Interviewer: The target is a bacterial capsular biosynthesis protein: MMDSFKEGGKKFVFDIDGVIALKREDLDYSQAQPNEKMIRIINALHDMGNTIALFTARGYVTGIDWSDVTKDQMERWGVKYDKLIMGKPNADYYVDDKNLNVEQLYDIFEE

The starting binder is an antibody Fv, numbered sequentially along each chain: VH: EVQLVESGGGVVQPGGSLRLSCAASGFTFSDYNMSWIRQAPGKGLEWVSGIQPLLNYTYYRDSVKGRFTISRDNSRKTLYLQMNSLRAEDTAVYYCAREDPGYPGSDALAYWGQGTTVTVSS VL: DIVMTQTPLSLPVTPGEPASISCRSNQDLSKLTGNISLEWYLQKPGQSPRLLIYKVSNRASGVPDRFSGSGAGTDFTLRISRVEAEDVGVYYCMQKYRRDTTFGQGTKVDIK

Here is the predicted structure of the unmutated complex.
């Protein structure tokens, strides 16, 4: 797994809230705070020649356009990403066969 | 205060080897991306190699890949560049440089050493 | 491979007047990444390089506000609003995208 990441050429799709941004209890995404450990991992994966996309449910329920706030946060926090994709469906659970959870990434990078 | 001090430069014949060292102080050495940059006499800056602390990832410009090896010794707080199969075009001042985490998401090299000179001549 | 081309390569200046240096990429960096890593450095005669601007437009610590950076896509600019005698030296842009780290060729700034 670590050698696969170092080879580059993989595509990673990251959620934002609870992953790149610390968990929040409200929907005011302007108040989000960075998860510095995860940002270090994302930036390392990008430096290794991988593609990083961000996919977020921000604004799905409310219809509010959070794209400018989100772009500004990703720039200020220094997240190395290639695409930001809005419109992830809001859900209680996401089920996927290609999933890596946050703890698995921390274990791989020994964070 | 962050300090980077390069050493190990010298005169060597083509095909020879040198090992450059960069002694680091004033920061937690193991946490930062570091790079080697060179400058041939009267020429511009040229990035040579970098090392990232996560997964100990190393990368190189194509012209030195296979000949140069970047490494680090965290206990000695020292960055190395092992240069093998040296060529006349490798003649340059070699700088050690470190990122500044105060500039998030940039690859900005805010701290530079004084440089060490490598001369490859017959 | 991403190639950065600086113009002009030599820039004679008069103190007190503005100056601009261009750095052009052969690829549109705004289409490649949402977070462009483009820096400007000054190397004064006999010295190591000094970081001036990071991430296109942000001044590094201790850099005077007469220096500013701008740009997007393929075209990036360093501007000095009022050149001072201490600003002489060679200016370099640098970009990084994944494994591809490249400097421009440099712009030598001298007093006329």
């Amino acid at each position: 797994m670590m050698d696969s990441f170092k080879e580059g050429g993989k595509k990673f799709v990251f959620d934002i809230d609870g992953v790149i941004a610390l968990k929040r209890e409200d929907l005011d995404y302007s108040q989000a705070q960075p998860n510095e450990k995860m940002i270090r991992i994302i930036n390392a994966l990008h430096d290794m020649g991988n593609t990083i996309a961000l996919f977020t449910a921000r604004g799905y329920v409310t219809g509010i356009d959070w794209s400018d706030v989100t772009k500004d946060q990703m720039e200020r926090w220094g997240v190395k990403y290639d695409k930001l994709i809005m419109g992830k469906p809001n859900a209680d659970y996401y089920v996927d066969d290609k999933n890596l959870n946050v703890e698995q990434l921390y274990d791989i990078f020994e964070e | 205060e962050v300090q980077l001090v390069e050493s190990g430069g010298g005169v060597v014949q083509p095909g020879g080897s040198l090992r450059l060292s960069c002694a680091a102080s004033g920061f937690t050495f193991s946490d930062y991306n570091m790079s080697w940059i060179r400058q041939a006499p009267g020429k511009g800056l040229e990035w040579v190699s970098g090392i990232q602390p996560l997964l100990n990832y190393t990368y190189y410009r194509d012209s030195v890949k296979g000949r140069f090896t970047i490494s680090r010794d965290n206990s000695r707080k020292t960055l190395y560049l092992q240069m093998n199969s040296l060529r006349a075009e490798d003649t340059a001042v070699y700088y050690c440089a470190r990122e500044d985490p105060g500039y998030p998401g940039s690859d900005a090299l805010a701290y530079w050493g004084q440089g060490t000179t490598v001369t490859v001549s017959s | 491979d991403i190639v950065m081309t600086q113009t002009p390569l030599s820039l004679p200046v008069t103190p007190g007047e503005p100056a601009s240096i261009s750095c052009r990429s052969n690829q549109d960096l705004s289409k490649l990444t949402g977070n462009i890593s483009l820096e400007w450095y000054l190397q004064k005669p006999g010295q190591s390089p000094r970081l001036l601007i990071y991430k296109v437009s942000n001044r590094a610590s201790g850099v005077p506000d007469r220096f500013s950076g701008s740009g997007a896509g393929t075209d990036f600019t360093l501007r000095i609003s009022r050149v001072e005698a201490e600003d002489v030296g060679v200016y370099y842009c640098m970009q990084k995208y994944r494994r591809d780290t490249t400097f421009g060729q440099g712009t030598k700034v001298d007093i006329k």

Where does it sit?

Designer: VH covers a helical patch around the target's Ala44, Met48 and Phe109. VL reaches the target's His46 and the loop from Val79 to Asp82. Every structure and effect here comes from a computed prediction, not a measurement.

Interviewer: With that design as the baseline, what do VH L55K and VL K55I do?

Designer: Predicted affinity decreases sharply, and the model cannot place the mutant reliably. VH Leu55 normally lies against the target's Met2, Lys6, Met48 and Phe109, while VL Lys55 hydrogen-bonds to the target's Glu75 backbone. Burying a charge or losing that bond could each be costly.

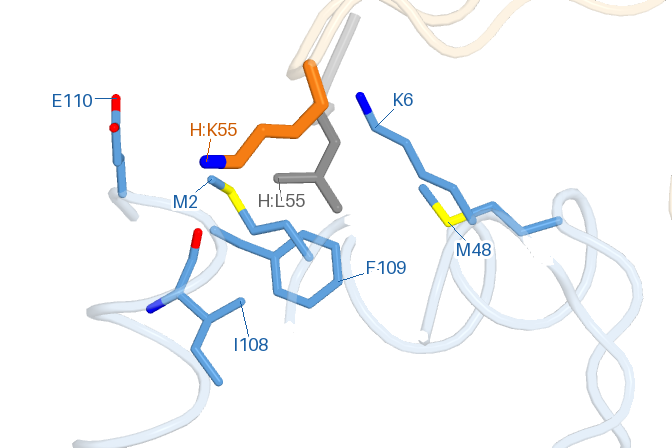
VH L55K overlaid on the baseline pose near target Met48 and Phe109, with the old side chain gray, the new orange and the target blue. These views use one predicted model apiece and draw its polar contacts as dashes; the text goes by what most predictions agree on, which may be fewer bonds.

Interviewer: And VH L54N with VH Y57Q?

Designer: That pair ranks far lower, with no dependable pose. In CDR-H2, Leu54 covers the target's Arg40, Ala44 and Phe109, and Tyr57 covers its Lys6 and Met48. Polar amides probably replace that packing poorly.

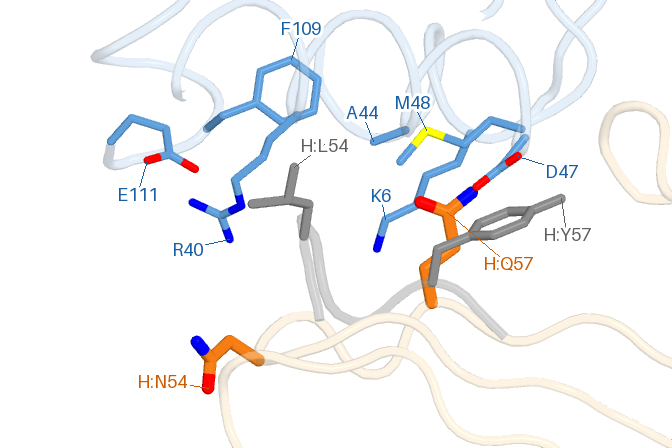
VH L54N and Y57Q overlaid on the baseline pose near target Ala44 and Met48.

Interviewer: What about VL L32I and Y97R?

Designer: Computed binding goes down steeply, and the placement is uncertain. VL Leu32 only grazes the target's Asp82, but VL Tyr97 hydrogen-bonds to it and rests on the target's His46. Losing the ring is the likelier cause, though neither edit is isolated.

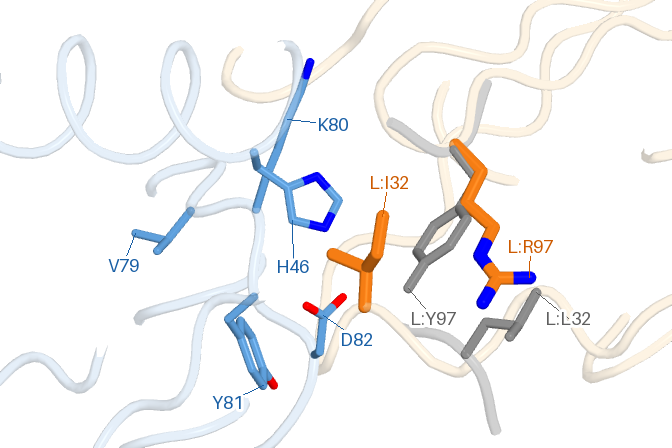
VL L32I and Y97R overlaid on the baseline pose near target His46 and Asp82.

Interviewer: VH L55Y together with VL R99N?

Designer: The combination is computed to be very unfavorable, without a trustworthy pose. Besides changing the leucine, it removes an arginine that hydrogen-bonds to the backbone of the target's Lys6, Glu7 and Met48. Asparagine is probably too short to bridge them.

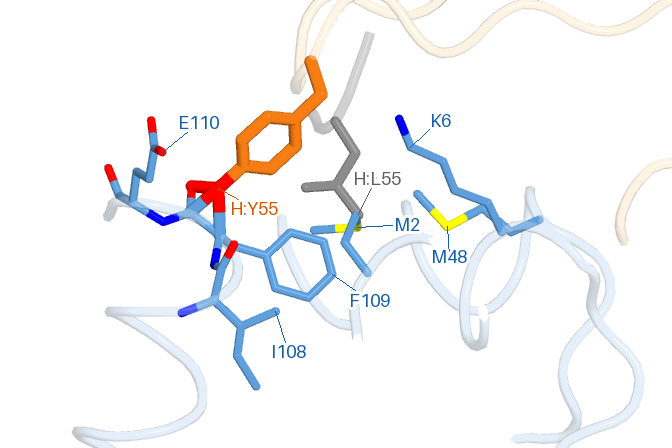
VH L55Y beside target Lys6, Met48 and Phe109.

Interviewer: How do VH L54Q and VL R98H fare?

Designer: They rank much lower, and no clear pose emerges. VL Arg98, in CDR-L3, forms a salt bridge with the target's Asp82 and hydrogen bonds with its Asn50 and Thr51. Histidine is shorter and mostly neutral, but making VH Leu54 polar could also explain the drop.

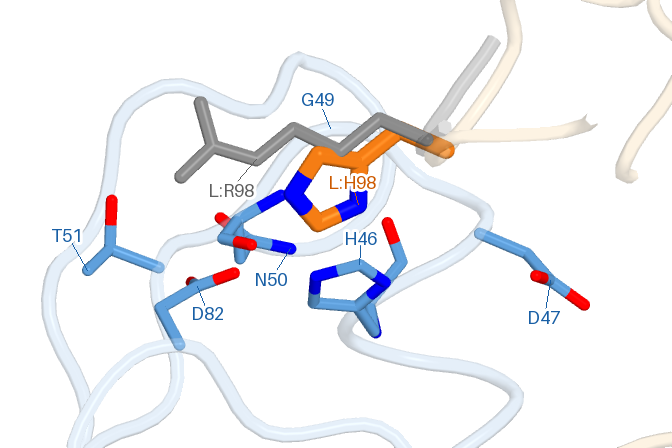
VL R98H overlaid on the baseline pose near target Thr51 and Asp82.

Interviewer: And VH L55Y alone?

Designer: Predicted affinity decreases. The tyrosine hydrogen-bonds to the target's Asp3 and Ile108 backbone and keeps Phe109, but leaves Met2 and Met48. VH Leu54 also loses the target's Arg40, and VL Arg99 its bond to the target's Lys6. The larger ring seems to unsettle its neighbors.

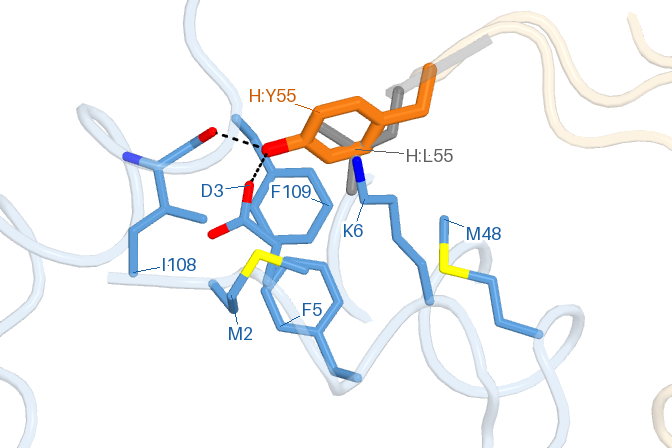
VH L55Y among target Asp3, Phe5, Ile108 and Phe109.

Interviewer: What of VH L55Q with VL R98K?

Designer: Computed binding goes down a long way, leaving no reliable pose. Glutamine brings polarity to the target's Met48 and Phe109, while lysine offers fewer hydrogen-bond donors than arginine near its Thr51 and Asp82. This mutant cannot separate the two effects.

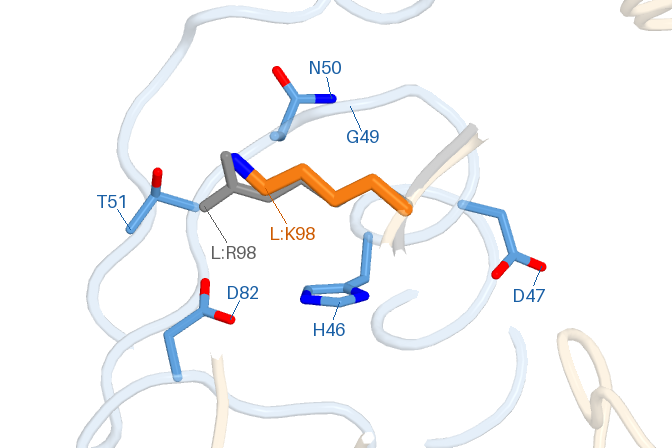
VL R98K overlaid on the baseline pose near target Thr51 and Asp82.

Interviewer: VL K96R and Y97K?

Designer: These rank far lower, with the pose unresolved. VL Lys96 pairs with the target's Asp47, close to its Lys80. Arginine keeps the charge but adds bulk, and the second edit removes the ring against the target's His46. Either might matter.

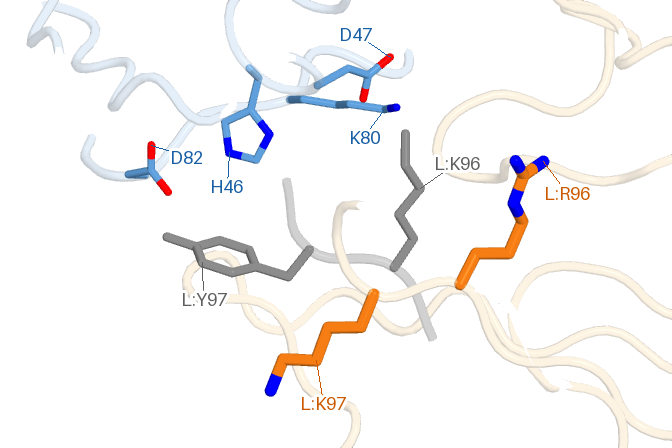
VL K96R and Y97K near target His46, Asp47, Lys80 and Asp82.

Interviewer: How about VH L55M with VL T33I?

Designer: Predicted affinity decreases greatly, and the model settles on no pose. Methionine stays hydrophobic but is more flexible than leucine. In CDR-L1, isoleucine lacks the hydroxyl that lets Thr33 bond to the target's Tyr81 backbone. The blame could lie with either.

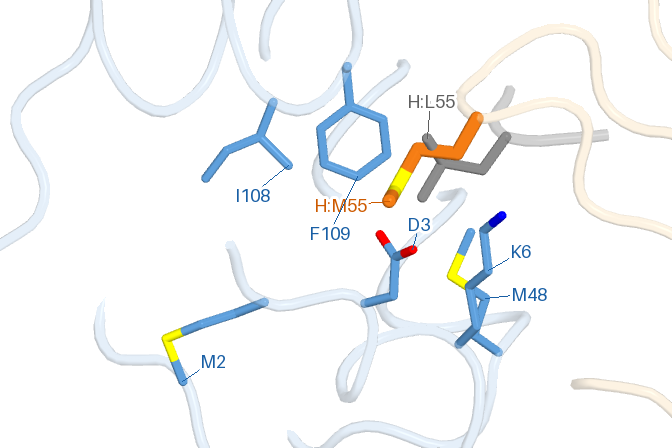
VH L55M near target Met2, Met48 and Phe109.

Interviewer: What does VH L54N do by itself?

Designer: It is computed to be strongly unfavorable, enough alone to make the pose uncertain. Asparagine is close to leucine in size, so I infer that the target's Ala44 and Phe109 need a nonpolar partner. That also fits the mutant with glutamine here.

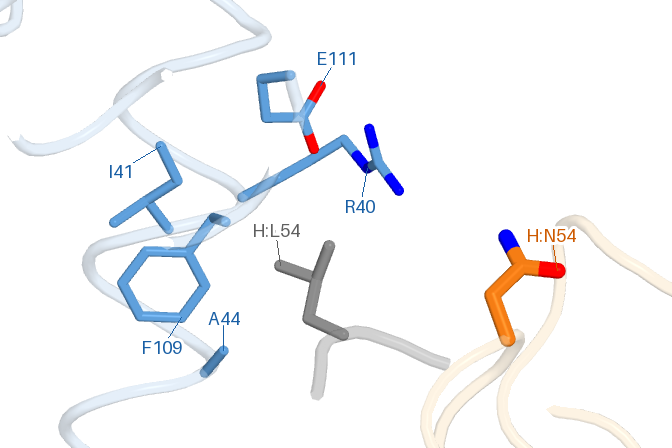
VH L54N overlaid on the baseline pose near target Arg40, Ala44 and Phe109.

Interviewer: And VL R98K by itself?

Designer: Computed binding goes up, making this the baseline. Lysine retains the target's His46, Gly49 and Thr51, but gives up the Asn50 bond and the Asp82 salt bridge, so the contacts don't explain the gain. It does implicate VH L55Q in the earlier pairing.

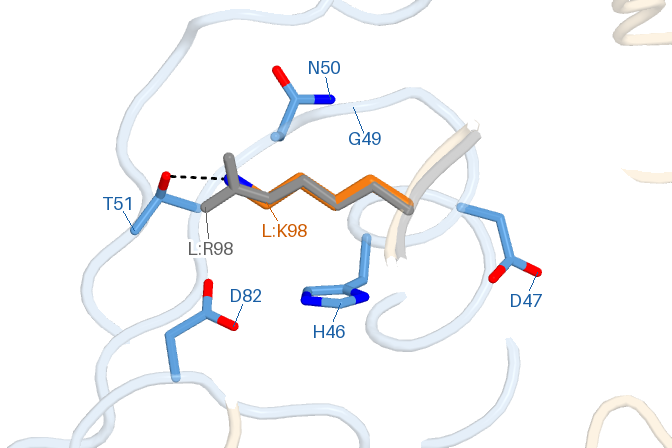
VL R98K beside target His46, Gly49, Thr51 and Asp82.

Interviewer: On that baseline, what do VH P53Y and VL G34A do?

Designer: The mutant ranks higher, and both edits carry forward. Where VH Pro53 merely brushed the target's Glu111, tyrosine hydrogen-bonds to its Arg40. VL Ala34 preserves the backbone bond to the target's Tyr81 and adds packing there, presumably through its methyl. VL Thr33 gains a bond to the target's Asp82, and VH Leu55 shifts from the target's Met2 and Lys6 to Phe5. Neither edit can take sole credit.

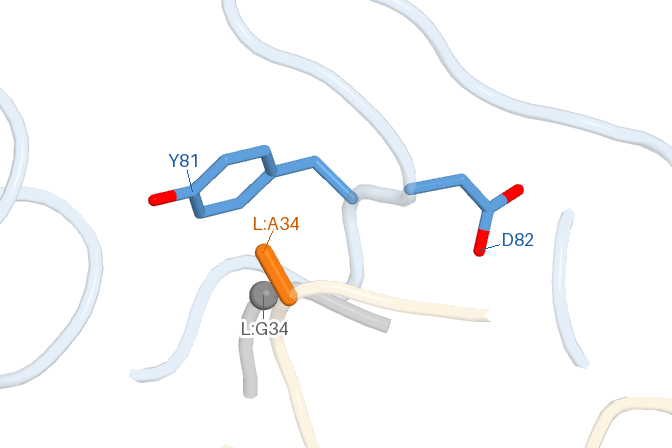
VL G34A beside target Tyr81 and Asp82.

Interviewer: What about VH G102P?

Designer: Predicted affinity decreases. This CDR-H3 glycine has no lasting contact, whereas proline touches the target's Arg40. Restricting the loop's backbone may cost more than that contact returns.

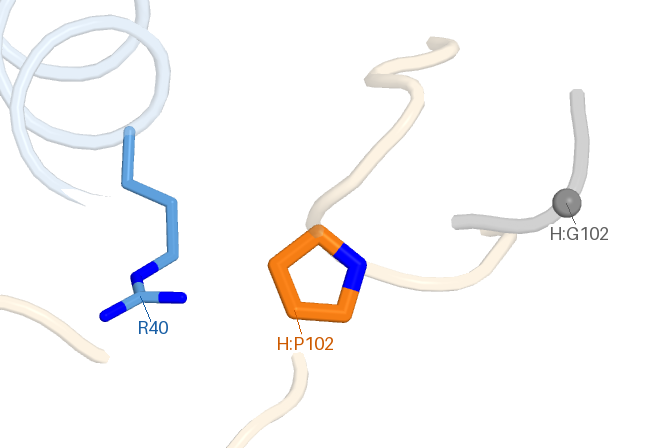
VH G102P near target Arg40, with the baseline overlaid on the mutant's pose.

Interviewer: VH S106D with VL N58R?

Designer: That ranks far lower. Neither original residue makes steady contact, and the replacements only skim the target, aspartate at Gly78 and arginine at Glu75 and Arg76. Meanwhile VL Lys55 loses the salt bridge it now has with the target's Glu75. The added charges may disturb an existing pair without forming their own.

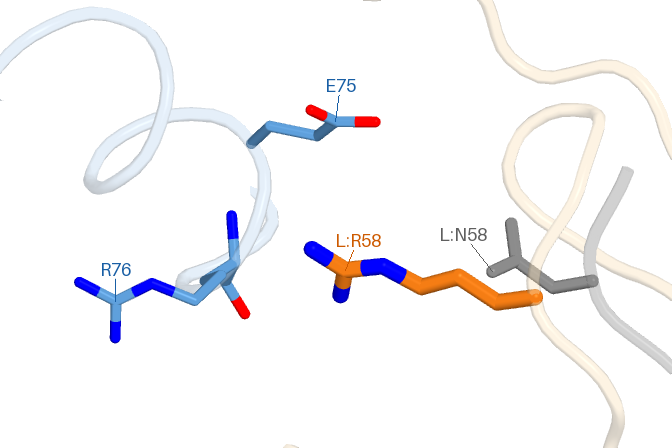
VL N58R near target Glu75 and Arg76.

Interviewer: And VH G105I?

Designer: Computed binding goes down markedly. The glycine sits lightly by the target's Gly78 and Lys80, while isoleucine presses on its Ile39 and Arg40. VH Tyr53 loses its bond to that arginine, and VL Thr33 lets go of the target's Asp82, suggesting the bulk displaces useful contacts.

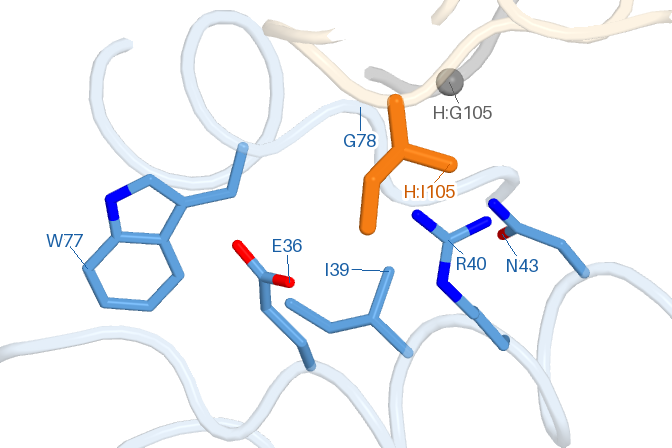
VH G105I near target Ile39 and Arg40, with the baseline overlaid on the mutant's pose.

Interviewer: What happens with the reversions VL A34G and K98R?

Designer: They are computed to be highly unfavorable. Arginine recovers its salt bridge to the target's Asp82, but VL Thr33 loses that residue, and glycine no longer packs on the target's Tyr81. Arginine and threonine may compete for the aspartate. Evidently VH P53Y alone doesn't sustain the earlier gain.

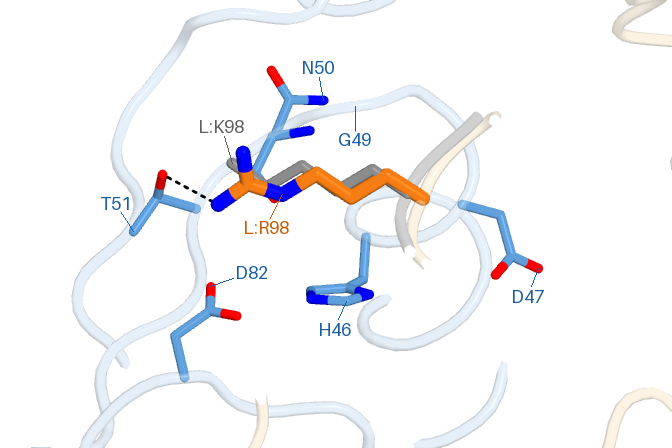
VL K98R beside target Asn50, Thr51 and Asp82.

Interviewer: And VH Q52L with VH E99K?

Designer: Predicted affinity increases, and both edits are kept. VH Gln52 touched the target's Ala44 and hydrogen-bonded to its Asp47. Leucine trades that bond for packing across Ala44, Asp47 and Met48, plausibly extending the hydrophobic patch. VH Glu99 had no steady contact, and its replacement lies near the target's Lys80, a like charge that offers no obvious benefit. The edits' shares remain unknown.

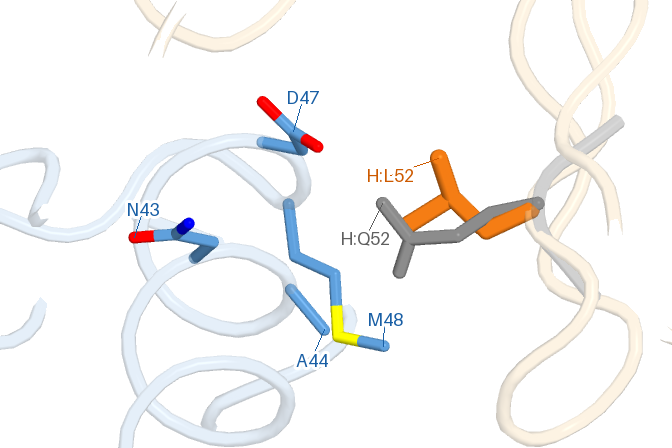
VH Q52L beside target Ala44, Asp47 and Met48.

Interviewer: Which design comes out best overall?

Designer: That last mutant, which ranks far higher than the start and has a confidently predicted interface. It carries VH Q52L, P53Y and E99K, plus VL G34A and R98K: VH: EVQLVESGGGVVQPGGSLRLSCAASGFTFSDYNMSWIRQAPGKGLEWVSGILYLLNYTYYRDSVKGRFTISRDNSRKTLYLQMNSLRAEDTAVYYCARKDPGYPGSDALAYWGQGTTVTVSS VL: DIVMTQTPLSLPVTPGEPASISCRSNQDLSKLTANISLEWYLQKPGQSPRLLIYKVSNRASGVPDRFSGSGAGTDFTLRISRVEAEDVGVYYCMQKYKRDTTFGQGTKVDIK

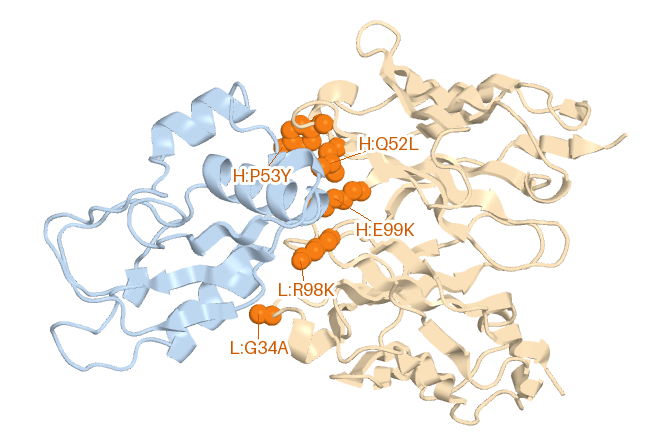
The final complex, with the target pale blue, the binder pale orange and changed side chains as orange spheres.

Interviewer: So what does this target want from a binder?

Designer: The predictions favor hydrophobic CDR-H2 side chains over the target's Phe5, Ala44, Met48 and Phe109: leucine at VH 54 and 55, and probably 52, flanked by tyrosines at 53 and 57. Along the target's Tyr81 and Asp82, they favor a hydroxyl at VL 33 and alanine at VL 34, with lysine at VL 98 reaching the target's Thr51.

The best model also keeps VL Tyr97 on the target's His46 and VL Arg99 on its backbone. Salt bridges join VL Lys55, VL Lys96 and VH Asp107 to the target's Glu75, Asp47 and Lys80, respectively, though none is examined alone.

The predictions argue against polar or larger replacements for VH Leu54 and Leu55, against proline at VH 102 or bulk at VH 105, and against adding charges at the rim that find no partner.